Design review of a nanobody against a CobW C-terminal domain-containing protein

The target was a CobW C-terminal domain-containing protein from Mycobacteriales, possibly a single domain of it, with this sequence: MTFTAERPFHPERLEAALAQLQRLLRSKGFFWLASRPDLAAIWSQAGPNLTFEAGAYWSALDMPPGQELVFIGIKLDRPHVRDLLNSALLTDVELDAGPQAWLRYPDPFPHWGAAHEHA

The starting binder was a 120-residue nanobody: EVQLVESGGGLVQPGGSLRLSCTTSTSISSLDSVGWYRQAPGKQRELVASITRRGLRFYADSMKGRFTISRDNARNTVFLEMNNLTTEDTAVYYCNAWLGETSRLGRDYWGQGTQVTVSS

Co-folded model of the target and the binder:
């Protein structure tokens, strides 16, 4: 299953969605996190274990910011996965509030290394 | 303020194992995340493992398969099981708690660190 979207994830809602998806999935790709909006974040998951890493700046990529995530499982409930991930995307109101508002969202994910924060 | 006390560091031979503990002064369930970072001499501090309020476990890619984070909420303690250690794991290991009001204005709390030395 591939998930794509052109708006960022809300960090708290993404954490809640992932907690419901954690157990039996493999997933990978890149994503756009509202609380860290300048970097294409790299996503890797094997079952309950996650790795988020900083990728390139969106400004250095020849593509708009967004999500491209691949979920792999034999009994994958695709509508449920899609609904959870969609619920984690910013709403129209949140998107309109802009990056200054997004930078204030609580972000429970680990900090990337200092080498990844060169912006 | 959140106070963090690490224990369990020490000297171990290559291939050995250690268990680090971190006791927090507040309920772990009130923190957005608790975890472990390490810093070797001359290197930048790096993530080892972190566990979020809802129990998501994050690992740096280089730690996968060897290190396991866990917690005991009743004892306000987070553990790091480290297996198959190499000399490259020699560092000071810091317990970290994150309590975020915003992504850039949240507060990190750090322990004093515990030395792990892997040497033959």

The site took in a target helix around E15 to A19, a strand from N49 to E53, and the stretch from L103 toward the C terminus. Numbering is sequential along each chain and follows no antibody scheme. All structures and binding changes described here were computed, and none was measured in the lab. Each variant was made from the baseline, the best design up to that point, and compared with it.

Once L56->A/T102->Y was made, the binder was predicted to grip the target far more loosely. In CDR2, L56 had nestled among target E15, L18, A19, Q22 and L50, while T102 in CDR3 had rested on target R104. Alanine probably left the space between helix and strand underfilled, but the variant could not be placed reliably, and the effects of the two substitutions were not separable.

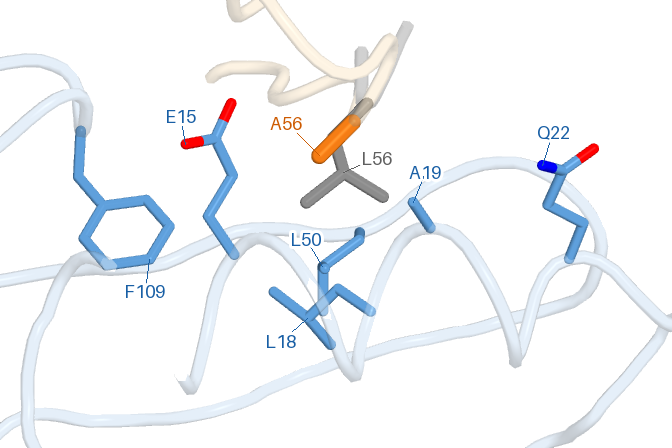
L56->A beside target E15, L18, A19, Q22, L50 and F109, with the old side chain gray, the new one orange and target residues blue. Here and below, any dashes link polar atoms that lie close in one sampled model; the discussion ignores those that don't recur across predictions.

Introducing R57->Q lowered predicted binding. This CDR2 residue had formed a main-chain hydrogen bond with target L50, which glutamine could in principle also make. The variant's placement was uncertain, and the contacts did not explain the loss.

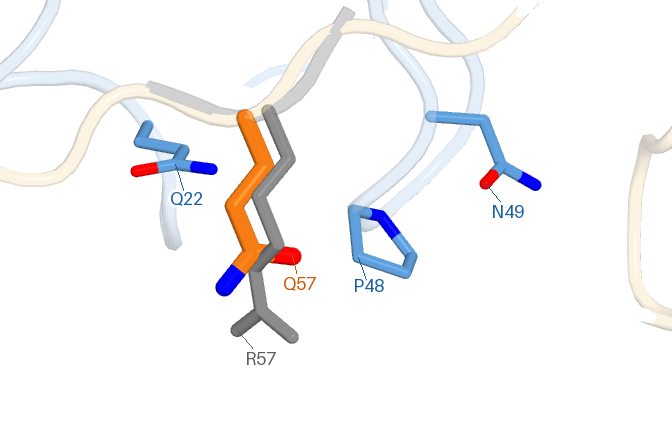
R57->Q with target Q22, P48 and N49.

Put simply, L56->K made the modelled binder stick far less tightly, with no dependable binding arrangement. Lysine would bring a charge against target L18 and L50, and the cost of burying it may have outweighed any attraction to target E15.

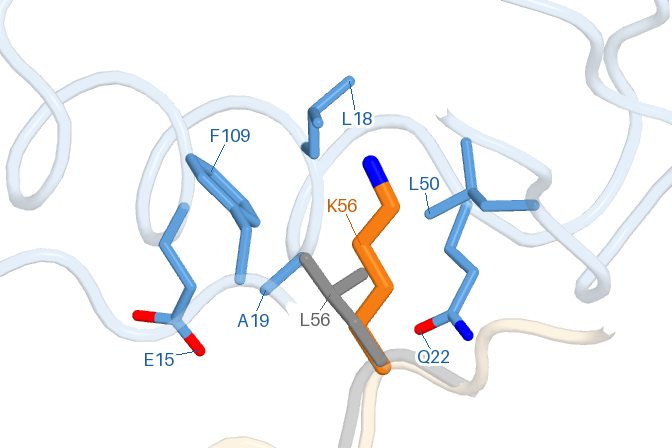
L56->K, laid onto the earlier design's pose, with target E15, L18, A19, Q22, L50 and F109.

As for R54->E, the binder was expected to bind about as well as before, and the baseline stayed. The CDR2 arginine had lain along target E15, A16 and A19, forming a salt bridge with E15. With the charge reversed, the nanobody docked differently, and E54 met target D38, Y57 and S59. The tie therefore did not show that the original site tolerated glutamate.

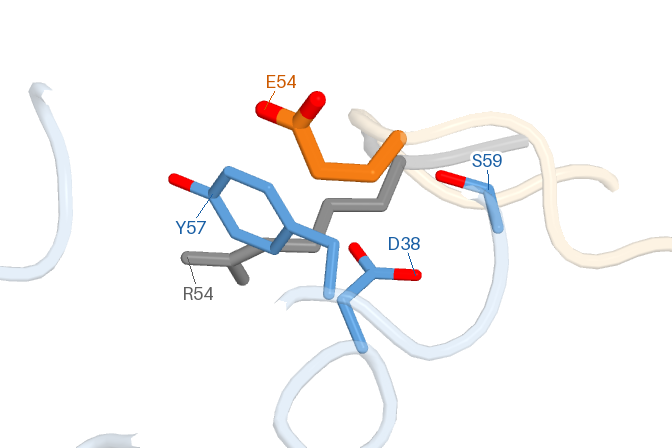
R54->E with target D38, Y57 and S59, the old binder laid onto the new pose.

For L56->W, the prediction was greatly weakened binding, and no trustworthy complex emerged. Tryptophan is hydrophobic but much larger and more rigid than leucine, which suggested that the space by target L18 and L50 selected for shape as well as nonpolar character.

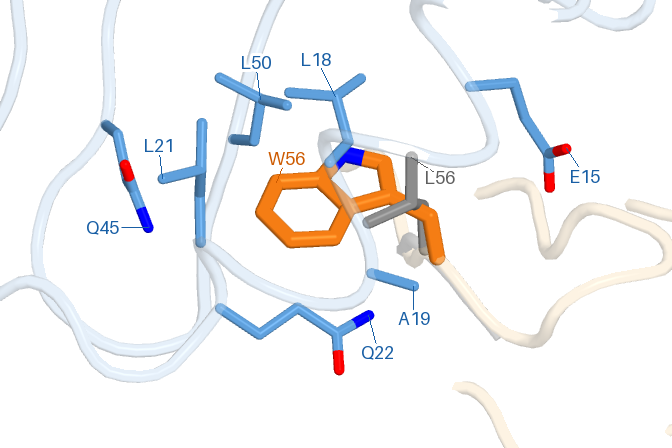
L56->W with target E15, L18, A19, L21, Q22, Q45 and L50.

Once Y59->Q was made, the binder was predicted to grip more tightly, and this became the baseline. Like tyrosine, glutamine at this CDR2 position leaned on target N49 while its backbone hydrogen-bonded to target L50 and T51. Elsewhere, binder Y37 lost its bond to target H111, and binder S50 lost touch with target P110. A smaller polar side chain may have suited the neighbouring asparagine, but the contacts gave no clear reason for the gain.

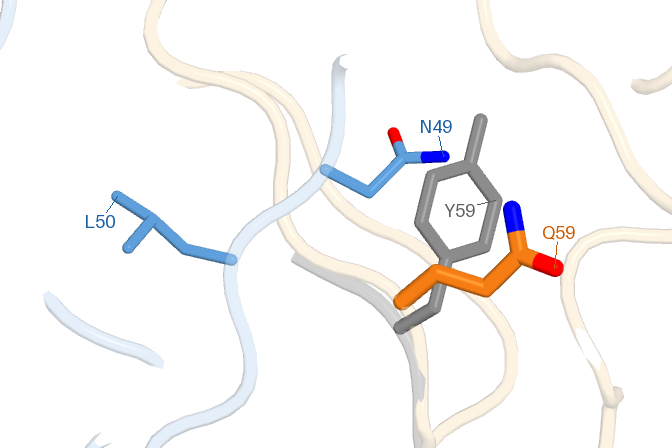
Y59->Q with target N49 and L50.

Introducing G55->S left predicted binding intact, and it was not carried forward. The CDR2 glycine had only grazed target Q22, whereas serine made a backbone hydrogen bond to it, and binder D32 came against target P108. These additions apparently counted for little.

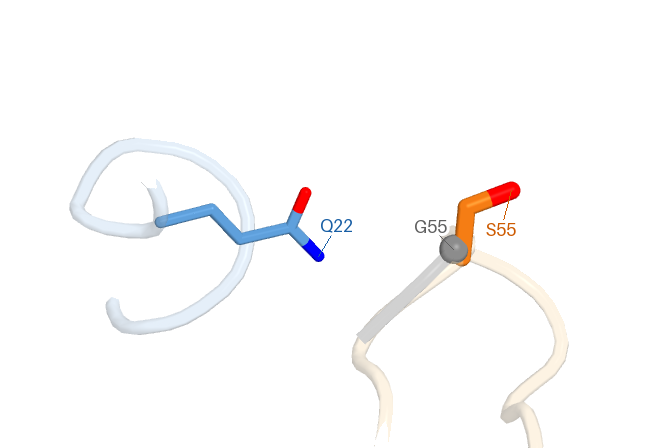
G55->S with target Q22.

F58->R made the binder stick far less tightly in the prediction, leaving its position unresolved. The CDR2 phenylalanine had sat among target L50, F52, F109 and P110, bridging the strand and the C-terminal loop. Charged arginine was probably a poor replacement for a ring in so hydrophobic a cluster.

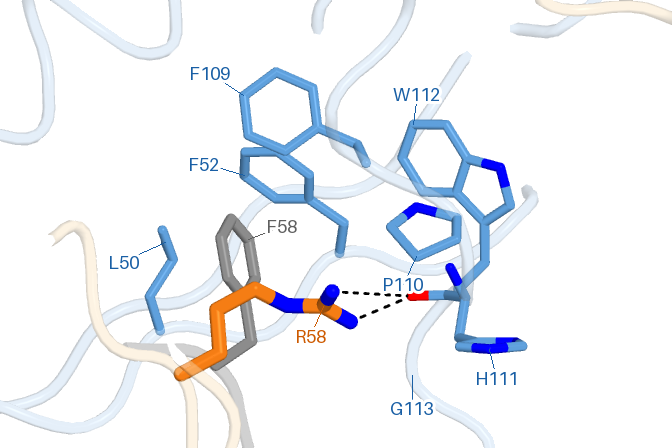
F58->R with target L50, F52, F109, P110, H111, W112 and G113.

As for L56->Y/R104->E, computed binding ended up far worse. The binder's R104, in CDR3, had lain against the target's own R104, so glutamate might have relieved a repulsion. No reliable structure was available to check this. Tyrosine crowding target L18 and L50 would fit the tryptophan result, though neither substitution was tested alone.

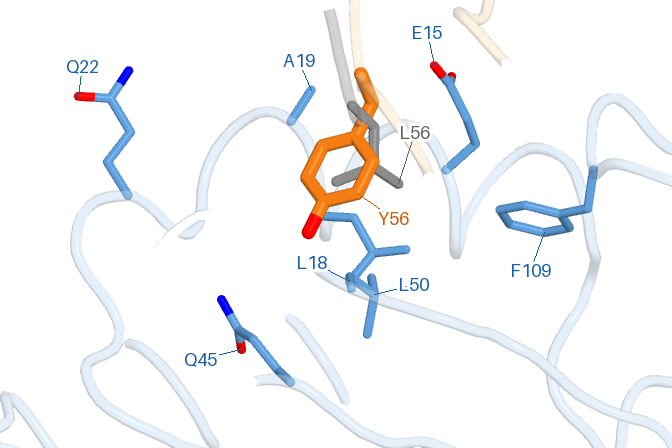
L56->Y with target E15, L18, A19, Q22, Q45, L50 and F109.

For S103->T, predicted binding was about unchanged, and serine was retained. This CDR3 residue had shared a main-chain hydrogen bond with target Y105, while threonine merely brushed target R104. That bond thus appeared dispensable.

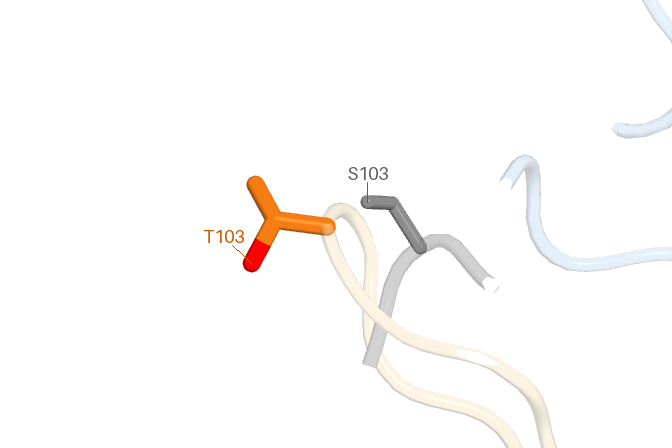
S103->T, the old binder laid onto the new pose, with no target residue near enough to draw.

Once G55->L was made, the binder was expected to grip about as tightly as the baseline, which was kept. Glycine's faint contact with target Q22 disappeared, and leucine found no lasting partner. Together with the serine result, this suggested that position 55 had room for a side chain but little use for one.

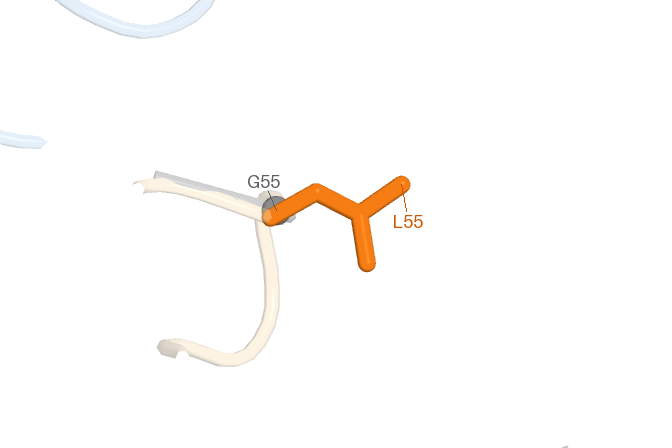
G55->L, with no target residue near enough to draw.

Introducing E101->P/T102->Y raised predicted binding, and both joined Q59 in the baseline. Neither CDR3 position had held a steady target contact in the preceding baseline. Now proline lay against target R104 and Y105, and tyrosine reached target R36, D107 and H111. Binder D32 and T52 also met target P108, although D32 came near the like charge of target E12, and hydrogen bonds from binder W98 to target D107 and binder D108 to target H111 were lost. Proline may have stiffened the loop while tyrosine supplied a broad contact surface, but the credit belonged to the pair.

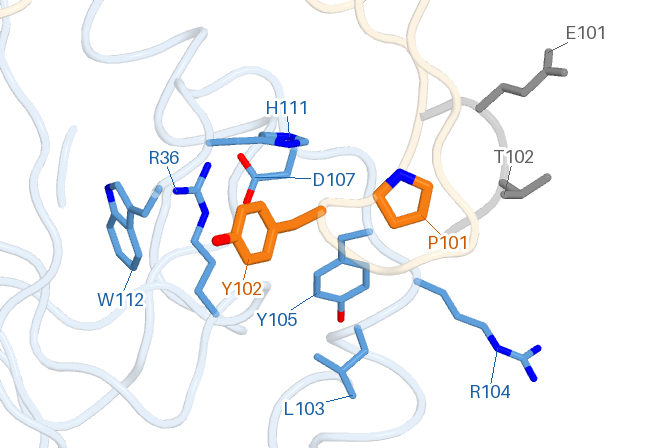
E101->P/T102->Y with target R36, L103, R104, Y105, D107, H111 and W112, the old binder laid onto the new pose.

Put simply, D32->L/L56->Y made the modelled binder stick far less tightly. In CDR1, leucine removed the negative charge near target E12 and touched target P106 as well as P108. Tyrosine at 56 kept target L18 and L50 but lost E15. Although some hydrogen bonds to the target's C-terminal loop returned, binder R57 and Q59 both lost their main-chain pairing with target L50. The larger ring may have pried CDR2 off the strand, though a role for L32 could not be excluded.

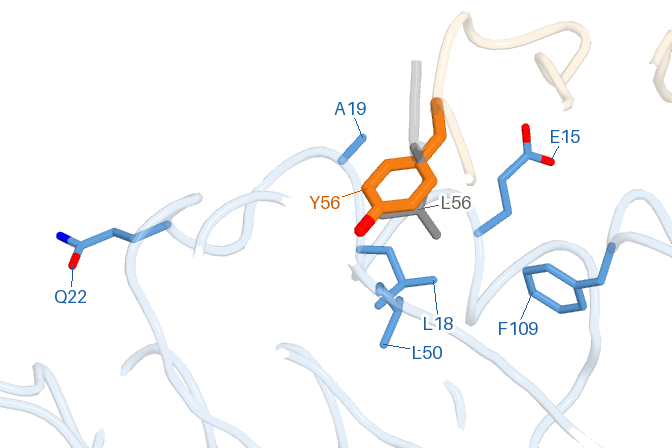
L56->Y with target E15, L18, A19, Q22, L50 and F109.

As for S33->T/G100->H, the binder was predicted to end up binding far worse. In CDR1, threonine turned a glancing contact with target P108 into a hydrogen bond to its backbone. In CDR3, histidine rested on target P106, but glycine's main-chain bond with target D107 was gone, as was the bond from binder W98 to target H111. Glycine may have allowed a close approach that histidine could not, although the pairing left the cause open.

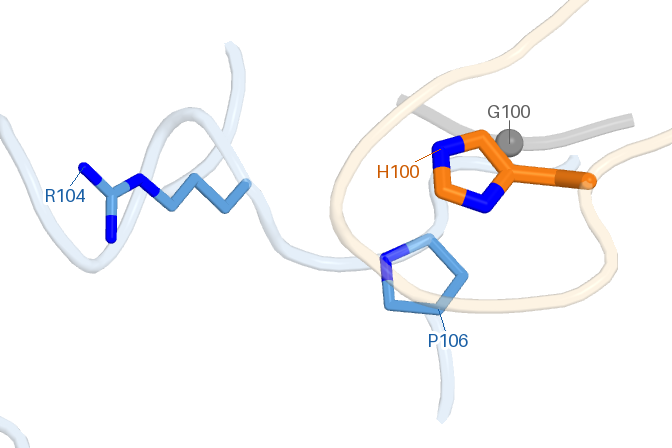
G100->H with target R104 and P106.

For N96->L, the prediction was improved binding, and leucine entered the baseline. At the base of CDR3, asparagine had made no consistent target contact, and leucine only skimmed target H111. Around it, binder S33 and W98 gained hydrogen bonds to the backbone of target P108, binder Y37 regained its bond to target H111, and binder D32 no longer sat near target E12. Contacts from binder W98 to target H111 and binder W110 to target H118, a hydrogen bond and a packing contact respectively, were lost. The benefit was probably indirect, with leucine helping to seat its neighbours against the target loop.

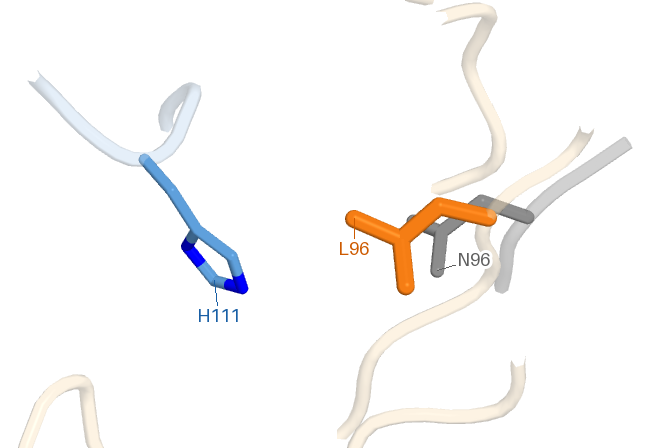
N96->L with target H111.

Once D108->A was made, the binder was expected to grip more loosely. The CDR3 aspartate had hydrogen-bonded to target H111, which alanine scarcely reached. Binder W98 also traded its bond to target P108 for one to D107, and binder D61 lost its bond to target T51. A polar partner for the histidine seemed to help hold the interface in register.

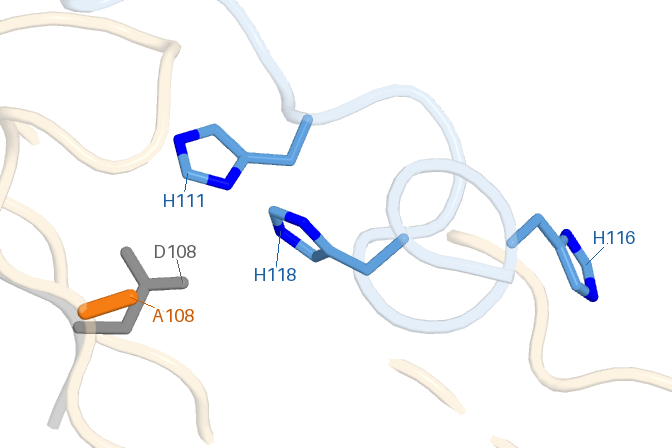
D108->A with target H111, H116 and H118.

Introducing F58->S sharply lowered predicted binding. Serine bonded to the backbone of target F52 and touched P110 and W112, but gave up the ring's packing against target L50, F52 and F109. The nanobody shifted, bringing its framework L47 onto target W112 and G113, while its D32 and S33 left target P108. As with arginine, a polar side chain apparently could not replace the hydrophobic ring.

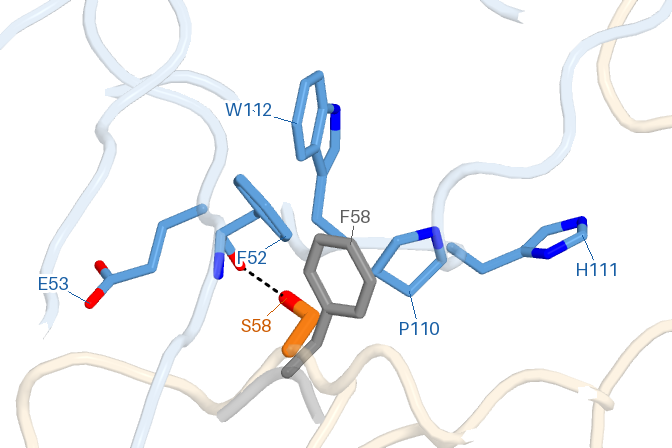
F58->S with target F52, E53, P110, H111 and W112, the old binder laid onto the new pose.

The best design overall carried Y59->Q/N96->L/E101->P/T102->Y. Its interface was modelled with confidence, and it was predicted to bind far better than the starting nanobody. Its sequence was: EVQLVESGGGLVQPGGSLRLSCTTSTSISSLDSVGWYRQAPGKQRELVASITRRGLRFQADSMKGRFTISRDNARNTVFLEMNNLTTEDTAVYYCLAWLGPYSRLGRDYWGQGTQVTVSS

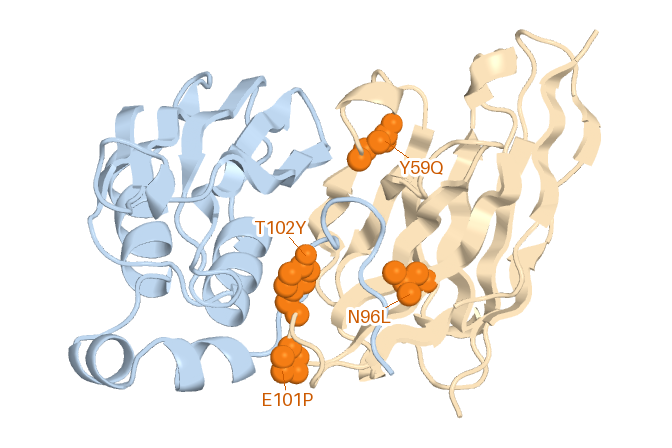
The whole final complex, with the target pale blue, the binder pale orange and the side chains that differ from the start as orange spheres.

Against this target, the predictions favored a CDR2 anchored by two hydrophobic side chains: leucine at 56, between the target's helix and strand, and phenylalanine at 58, among target L50, F52, F109 and P110. Every variant that altered either fared far worse. Beside them, binder 57 and 59 paired with the strand through their backbones, with arginine preferred over glutamine at 57 and glutamine over tyrosine at 59. Binder T52 and R54 engaged target E15, and reversing the charge at 54 changed the docking without a gain.

Along the target's C-terminal loop, the predictions favored a CDR3 with leucine at 96, proline and tyrosine together at 101 and 102, and aspartate at 108 facing target H111. Binder W98 lay across target P108 to H111 but was never varied, and glycine at 100 looked worth keeping, on the evidence of one double substitution. Binder positions 55 and 103 tolerated the changes tried without benefit. The things to avoid were charge or extra bulk at 56, polar or charged residues at 58, and probably any new contact that came at the cost of main-chain pairing with target L50 or D107.